# Substitutions in an antibody Fv designed against Q58428

The target was the protein with UniProt accession Q58428.

Target sequence: SGGKDINYIEVNYEIKKGSLFPPGFVDCNENISYNDEVVLIKDDTFLGIGRALMSGFEMKKAKHGALVNIRNVKS

Starting Fv, numbered sequentially along each chain: VH: QITLKESGPTLVKPTQTLTLTCSFSGFSLSTSGVGVGWIRQPPGKALEWLALIDWDDDKYHTTSLKTRLTISKDTSKNQVVLTMTNMDPVDTATYYCAREYYDFWSGSDAFDIWGQGTTVTVSS VL: ELVLTQPPSVSAAPGQKVTISCSGSSSNIENNYVSWYQQLPGTAPKLLIYENNKRPSGIPDRFSGSKSGTSATLGITGLQTGDEADYYCGTWDSYLRAYVFGGGTELTVL

Predicted complex (target, then binder):
Amino acid sequence: SGGKDINYIEVNYEIKKGSLFPPGFVDCNENISYNDEVVLIKDDTFLGIGRALMSGFEMKKAKHGALVNIRNVKS
Amino acid sequence: QITLKESGPTLVKPTQTLTLTCSFSGFSLSTSGVGVGWIRQPPGKALEWLALIDWDDDKYHTTSLKTRLTISKDTSKNQVVLTMTNMDPVDTATYYCAREYYDFWSGSDAFDIWGQGTTVTVSS
Amino acid sequence: ELVLTQPPSVSAAPGQKVTISCSGSSSNIENNYVSWYQQLPGTAPKLLIYENNKRPSGIPDRFSGSKSGTSATLGITGLQTGDEADYYCGTWDSYLRAYVFGGGTELTVL
């Protein structure tokens, strides 16, 4: 669960380094701010770390453009 | 064959509202991944993206002009309409509409087919 | 204010190669696909490159695109006088939630 303070982003696929686009997005902490470090998860499993390209509030309604710069992927 | 054509007044007085219509054929705005955008270009200057409306009726506007721009579509007529309020001489430009093709899964985003443009002069 | 920066002009002789740069940021060039547009004198822009490095049908392979970090580059080899045009980069900016064009580069073939 990690608590509600964590800058989490839930995705629906096994990520790779690069960009997270809207079709791969499921949910996030809406309090994330632009340029925050974020943790990417799937089914409560940590997948990697990225940097937010918009606020979490905006991520939840975005249909265009990358949401996250995925910097590191757990191997 | 895909075409887009801009129509509307070519001369507008300051403070008036400009209404431009983009009429297109060869594609439909009901098709997923398709949108129509408006781009302008003042004489001798760079392209400036203004607004976009997609197949899902989502709308996007350049931040600096957001309060002056309205974009809408009529899918049955294959038309997109741009309205810009409170026109000023600095808004003198050629206005283009262009088809936006967005690959939903990859996030690819480009204006692949453009209209010929219509020149709008804002003058007393 | 320019979100994407391009050199104002470049020039080279017929048959030579030029590159045109486009500098941006993490919210645009680095994480979103870059397109390039060619605008011949007196005409509407035409899509030249999409998805950083892909060519639409009918664009010869002497036009190429690449991207590294927050910078994108258009390459043109075998320059012809018919290549004299303005060239614009464009991409979505995730932070601004808007499409952005560079300031344009005028190519002169001497």

Every structure and every effect on binding described here was computed, and none was measured.

## Round 1: VH S30->T, VH V34->M and VL S94->T

VH S30 and V34, in CDR-H1, had no lasting contact with the target, while VL S94, in CDR-L3, hydrogen-bonded to the backbone of target A66. With threonine, methionine and threonine in their places, the design was a far poorer predicted binder, and the start remained the running best.

VL T94 kept the backbone bond and leaned against target L53, and VH Y102 met the side of target K63. However, VH E100 lost its hydrogen bond to target H64, and packing disappeared between VH W105 and target P23 and between VL R97 and target E58. Threonine's extra methyl may have shifted how the Fv sat, although the substitutions were not tested separately.

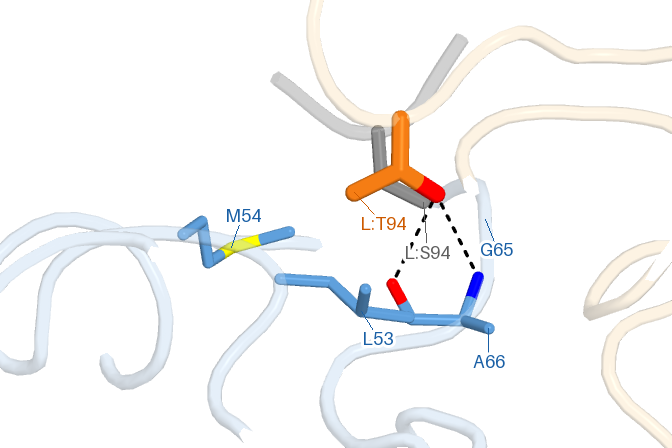
VL S94->T is shown with the old side chain gray, the new one orange, and target L53, M54, G65 and A66 blue. Here and below, any dashes link polar atoms that lie close in one sampled model; the text follows the consensus of the predictions, so the two can differ.

## Round 2: VH W55->Y, VL E51->D and VL L96->K

These substitutions fell in CDR-H2, CDR-L2 and CDR-L3, respectively, at residues that did not consistently touch the target. Together they were predicted to stabilize the complex, and all three entered the running best.

The new side chains formed no stable contacts either. A smaller aromatic ring, a shorter acid or a charge replacing a hydrophobic group might have suited the loops, but the contacts did not explain the gain.

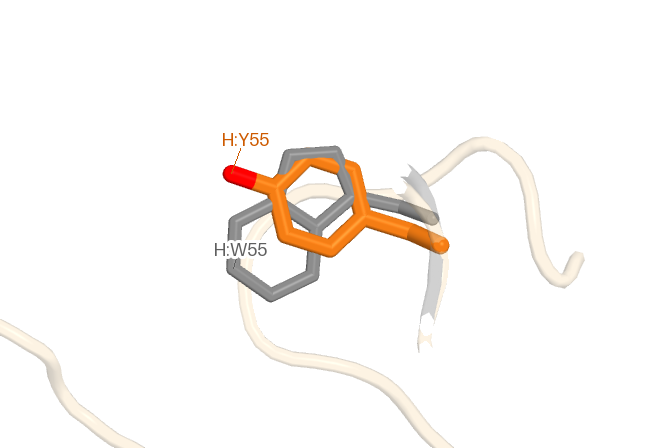
VH W55->Y is shown, with no target residue near enough to draw.

## Round 3: VH S30->T, V34->M and Y55->H

The CDR-H1 pair returned, now with histidine at VH 55 in CDR-H2. None of the replaced residues had engaged the target reliably. Predicted binding hardly moved, so the running best was kept.

The replacements also stayed out of regular contact. Because the CDR-H1 pair was tolerated here, VL S94->T became the likelier suspect in round 1, though the backgrounds differed.

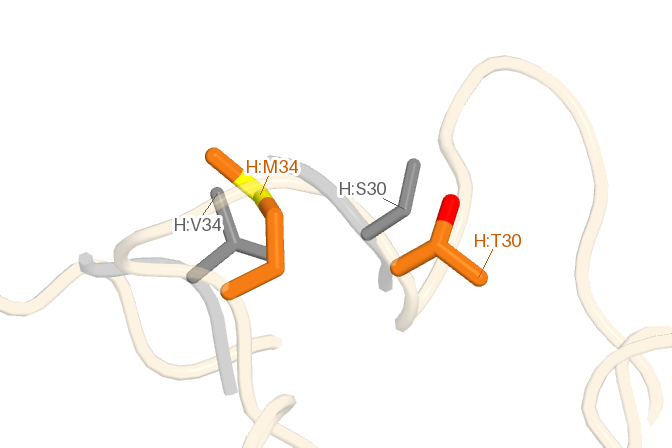
VH S30->T and V34->M appear without target residues, none being close enough.

## Round 4: VH D109->T

In the running best, VH D109 of CDR-H3 hydrogen-bonded to target H64. Exchanging it for threonine was computed to be roughly neutral, and the aspartate stayed.

VH T109 let go of target H64, VH Y102 lost a bond to the target G65 backbone, and VH D58 no longer lay against target K63. In return, that lysine gained a salt bridge from VH D54 and packing from VH Y55, while VH Y60 bonded to target H64. The gains plausibly offset the losses.

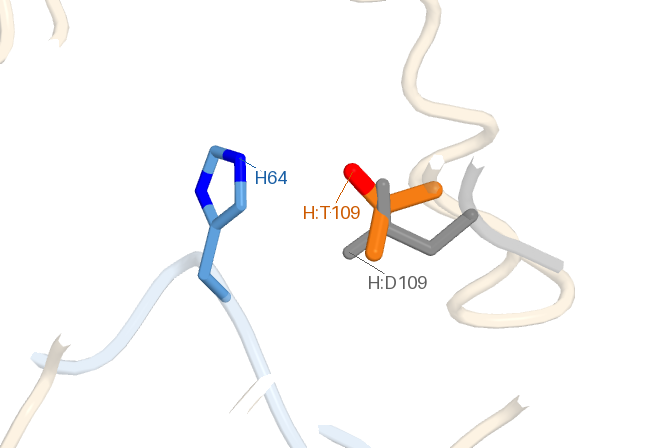
VH D109->T is shown beside target H64.

## Round 5: VL K96->R

Arginine replaced VL K96, a CDR-L3 residue with no regular partner on the target. By the model, the variant was about as likely to bind as the running best, and it was not adopted.

Arginine found no partner either. Trading one positive side chain for another probably changed little that the target encountered.

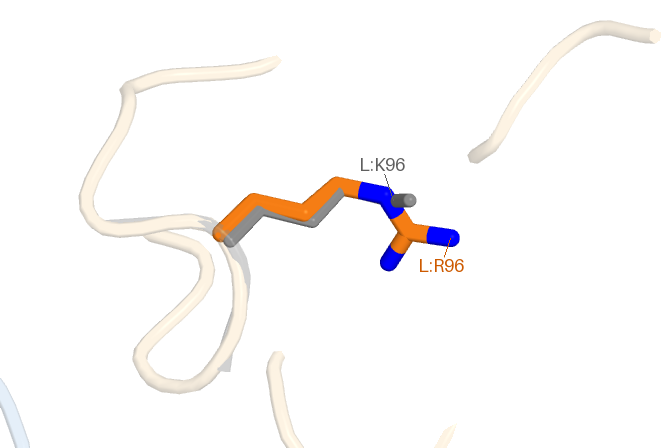
VL K96->R is shown, with the target too distant to draw.

## Round 6: VH S30->T, VH V34->M and VL R97->Q

The two CDR-H1 substitutions, at positions without persistent contacts, were combined with glutamine at VL 97 in CDR-L3. Arginine there had formed a salt bridge with target E58. The result was a slightly better predicted binder and became the running best.

VL Q97 gave up the salt bridge and hydrogen-bonded to the backbone of target H64, as VL W92 now did too. VH T30 and M34 remained unengaged. A neutral amide may have suited this patch, where target K61 lay near the acidic E58, but an indirect contribution from CDR-H1 could not be excluded.

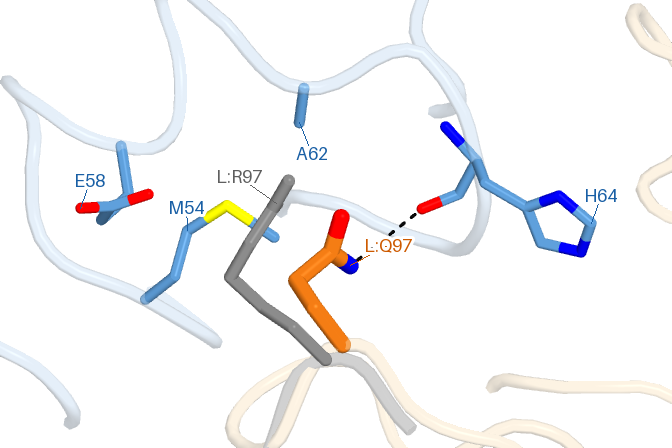
VL R97->Q is shown with target M54, E58, A62 and H64.

## Round 7: VH Y55->W, VH D109->Q and VL Q97->R

Two reversions accompanied a glutamine in CDR-H3. VH Y55 had lacked a consistent contact, VH D109 had hydrogen-bonded to target H64, and VL Q97 had bonded to that histidine's backbone. The set was predicted to leave the complex about as stable, and the running best stood.

VH W55 stayed unengaged, VH Q109 only grazed target H64, and VL R97 lay against target E58 in a salt bridge. VH Y60 gained a bond to target H64, VH Y102 switched its backbone bond from target G65 to K63, and VH F104 settled against target P22. These rearrangements may have balanced out.

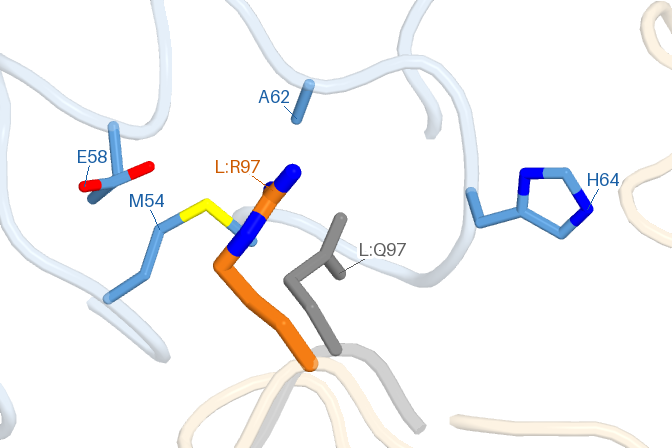
VL Q97->R appears alongside target M54, E58, A62 and H64.

## Round 8: VH F104->Y

This substitution added a hydroxyl to VH F104, a CDR-H3 ring that had just brushed target F21, P23 and K63. It was computed to be neither favorable nor unfavorable and was not carried forward.

The tyrosine rested against target P23. Aromatic faces often pair well with proline rings, but this contact alone apparently added little.

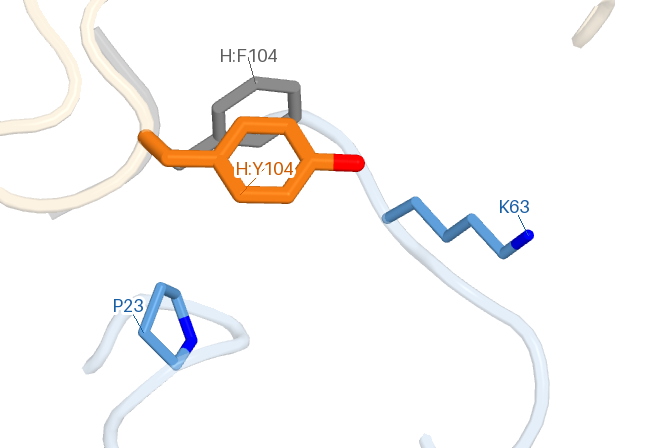
VH F104->Y is shown next to target P23 and K63.

## Round 9: VH Y55->F and VL Q97->R

VH Y55, with no firm target contact, lost its hydroxyl, and arginine replaced VL Q97, which had bonded to the target H64 backbone. The model made this design slightly less likely to bind, so both substitutions were dropped.

VH F55 made no lasting contact. VL R97 recovered the salt bridge with target E58 but sat close to the positive target K61, and VL W92 lost its bond to the target H64 backbone. Repulsion and lost backbone bonds may have outweighed the salt bridge, though the phenylalanine's share was unknown.

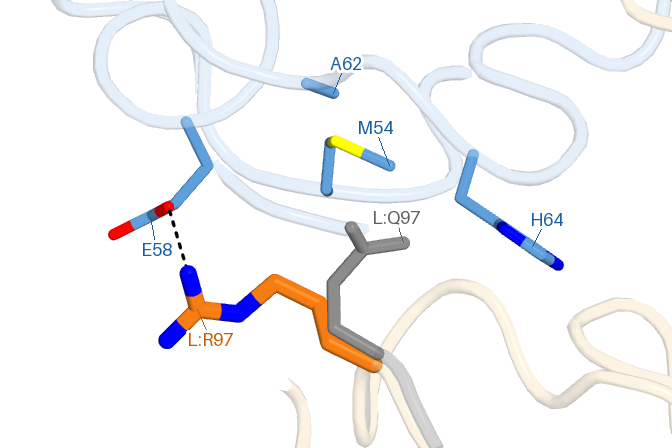
Target M54, E58, A62 and H64 are drawn around VL Q97->R.

## Round 10: VH F104->Y and W105->Y

Two adjacent CDR-H3 aromatics became tyrosines. VH F104 had skimmed target F21, P23 and K63, and VH W105 had rested on target P23. The pair was computed to be slightly favorable and joined the running best.

VH Y104 lay across target P22 and P23, VH Y105 kept the contact with P23, and VL N31 gained packing against target S19. Since VH F104->Y alone had been neutral, the gain seemed to need W105->Y, by itself or in combination. Perhaps the smaller ring let its neighbor fit the prolines more closely.

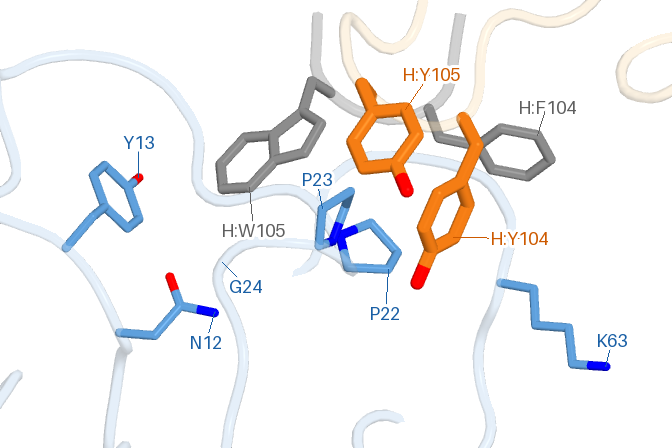
VH F104->Y and W105->Y are shown with target residues including P22, P23, G24 and K63.

## Round 11: VH Y104->W and VL Q97->R

Tryptophan replaced the tyrosine covering target P22 and P23, and arginine replaced the glutamine bonded to the target H64 backbone. This was predicted to destabilize the complex, leaving the running best unchanged.

VH W104 held both prolines and also reached target K63, while VL R97 exchanged the backbone bond for packing and a salt bridge with target E58. Broader contact thus brought no predicted benefit. The bulkier ring, the lost bond or both could have been responsible.

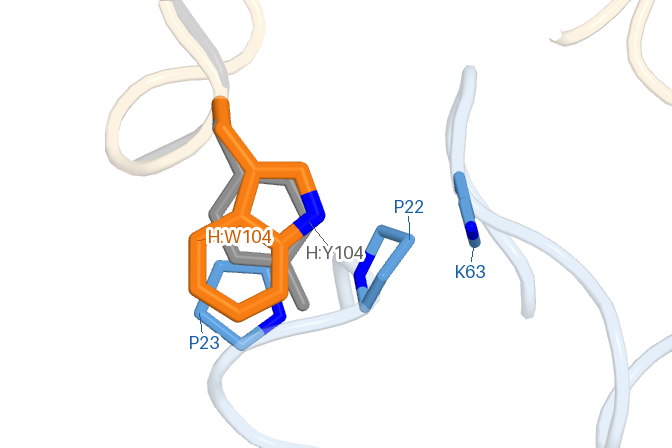
VH Y104->W appears with target P22, P23 and K63.

## Round 12: VH Y102->W, VL K96->R and VL Q97->R

VH Y102, in CDR-H3, had pressed against target H64 and bonded to the target G65 backbone. VL K96 had no regular partner, and VL Q97 had bonded to the target H64 backbone. Introducing tryptophan and two arginines gave a poorer predicted binder, which was set aside.

VH W102 contacted target K63 and H64 without bonding to G65. VL R96 stayed free, VL R97 paired with target E58 near the like-charged K61, and VL W92 lost its bond to the target H64 backbone. New packing between VH D109 and target H64, and a main-chain bond between VL Y95 and target L53, apparently could not compensate. The lost backbone bonds offered a plausible explanation, without singling out one substitution.

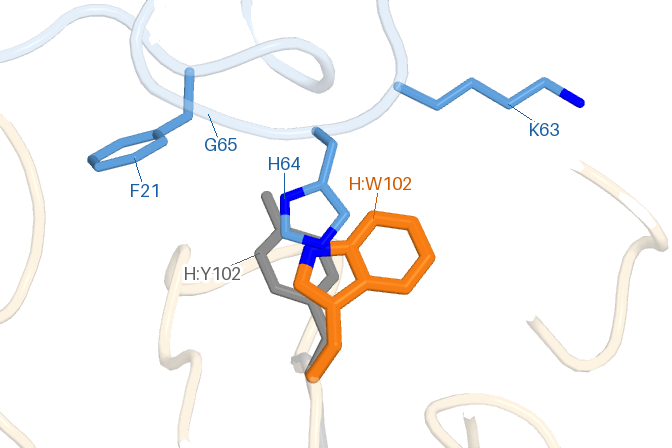
VH Y102->W is shown among target F21, K63, H64 and G65.

## Round 13: VL N31->Q

VL N31, in CDR-L1, had hydrogen-bonded to target S19 through both backbone and side chain, nestling against target S19, L53 and N69. Lengthening it to glutamine was computed to be unfavorable, and asparagine was retained.

Glutamine kept the bonds to target S19 and added one to N69, while VL S94 gained contact with target L53. VL Q31 still lay against target L53 and N69, but no longer against S19. The longer, more flexible amide probably fitted less snugly despite its added bond.

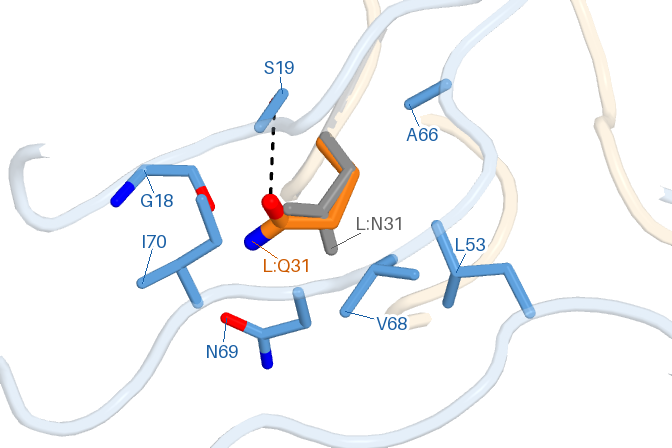
VL N31->Q is shown with target residues including S19, L53 and N69.

## Round 14: VL N32->W

Tryptophan replaced VL N32 of CDR-L1, which had hydrogen-bonded to the backbone of target A66. By the model, this variant was far less likely to bind, and the running best was kept.

The Fv could not be placed reliably on the target, so no new contacts could be read. A bulky indole presumably could not fit where a small amide had approached the backbone.

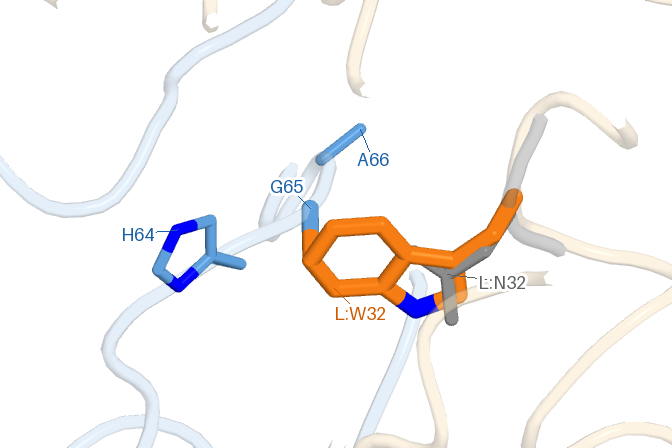
VL N32->W is shown near target H64, G65 and A66, with the old binder laid onto the new pose.

## The overall best and what the target wanted

The round 10 design finished best and was a far better predicted binder than the start, with a confidently modelled interface. It carried VH S30->T, V34->M, W55->Y, F104->Y and W105->Y, plus VL E51->D, L96->K and R97->Q.

Final Fv: VH: QITLKESGPTLVKPTQTLTLTCSFSGFSLTTSGMGVGWIRQPPGKALEWLALIDYDDDKYHTTSLKTRLTISKDTSKNQVVLTMTNMDPVDTATYYCAREYYDYYSGSDAFDIWGQGTTVTVSS VL: ELVLTQPPSVSAAPGQKVTISCSGSSSNIENNYVSWYQQLPGTAPKLLIYDNNKRPSGIPDRFSGSKSGTSATLGITGLQTGDEADYYCGTWDSYKQAYVFGGGTELTVL

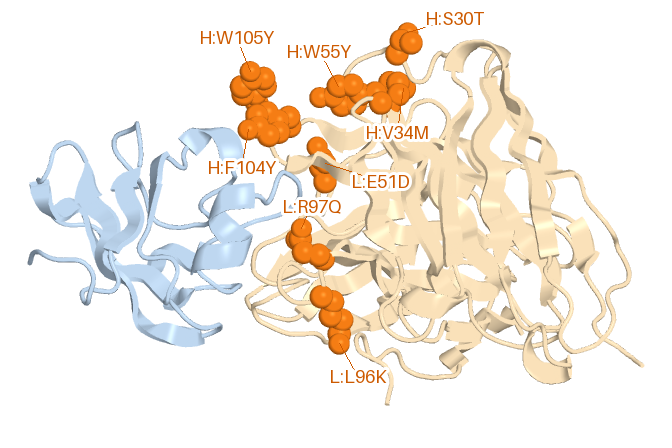
The whole final complex is shown with the target pale blue, the binder pale orange and side chains differing from the start as orange spheres.

The predictions favored an interface centered on target K63 to A66. Acidic VH D56 and D58 paired with target K63, while aromatic VH Y60, VH Y102 and VL W92 and acidic VH E100 and D109 surrounded target H64. VH Y102 and VL N32, W92, S94 and Q97 hydrogen-bonded to that stretch's backbone. Beyond it, the favored design set tyrosines at VH 104 and 105 against the target's P22 and P23 patch, VL Y95 against target Y34, and a short amide at VL 31 against target S19.

The predictions argued most directly against enlarging VL N31 or N32. On evidence from combined substitutions only, they also leaned toward serine over threonine at VL 94, glutamine over arginine at VL 97, and tyrosine over tryptophan at VH 102 and 104. Overall, they favored close-fitting side chains and bonds to the target's backbone over added bulk.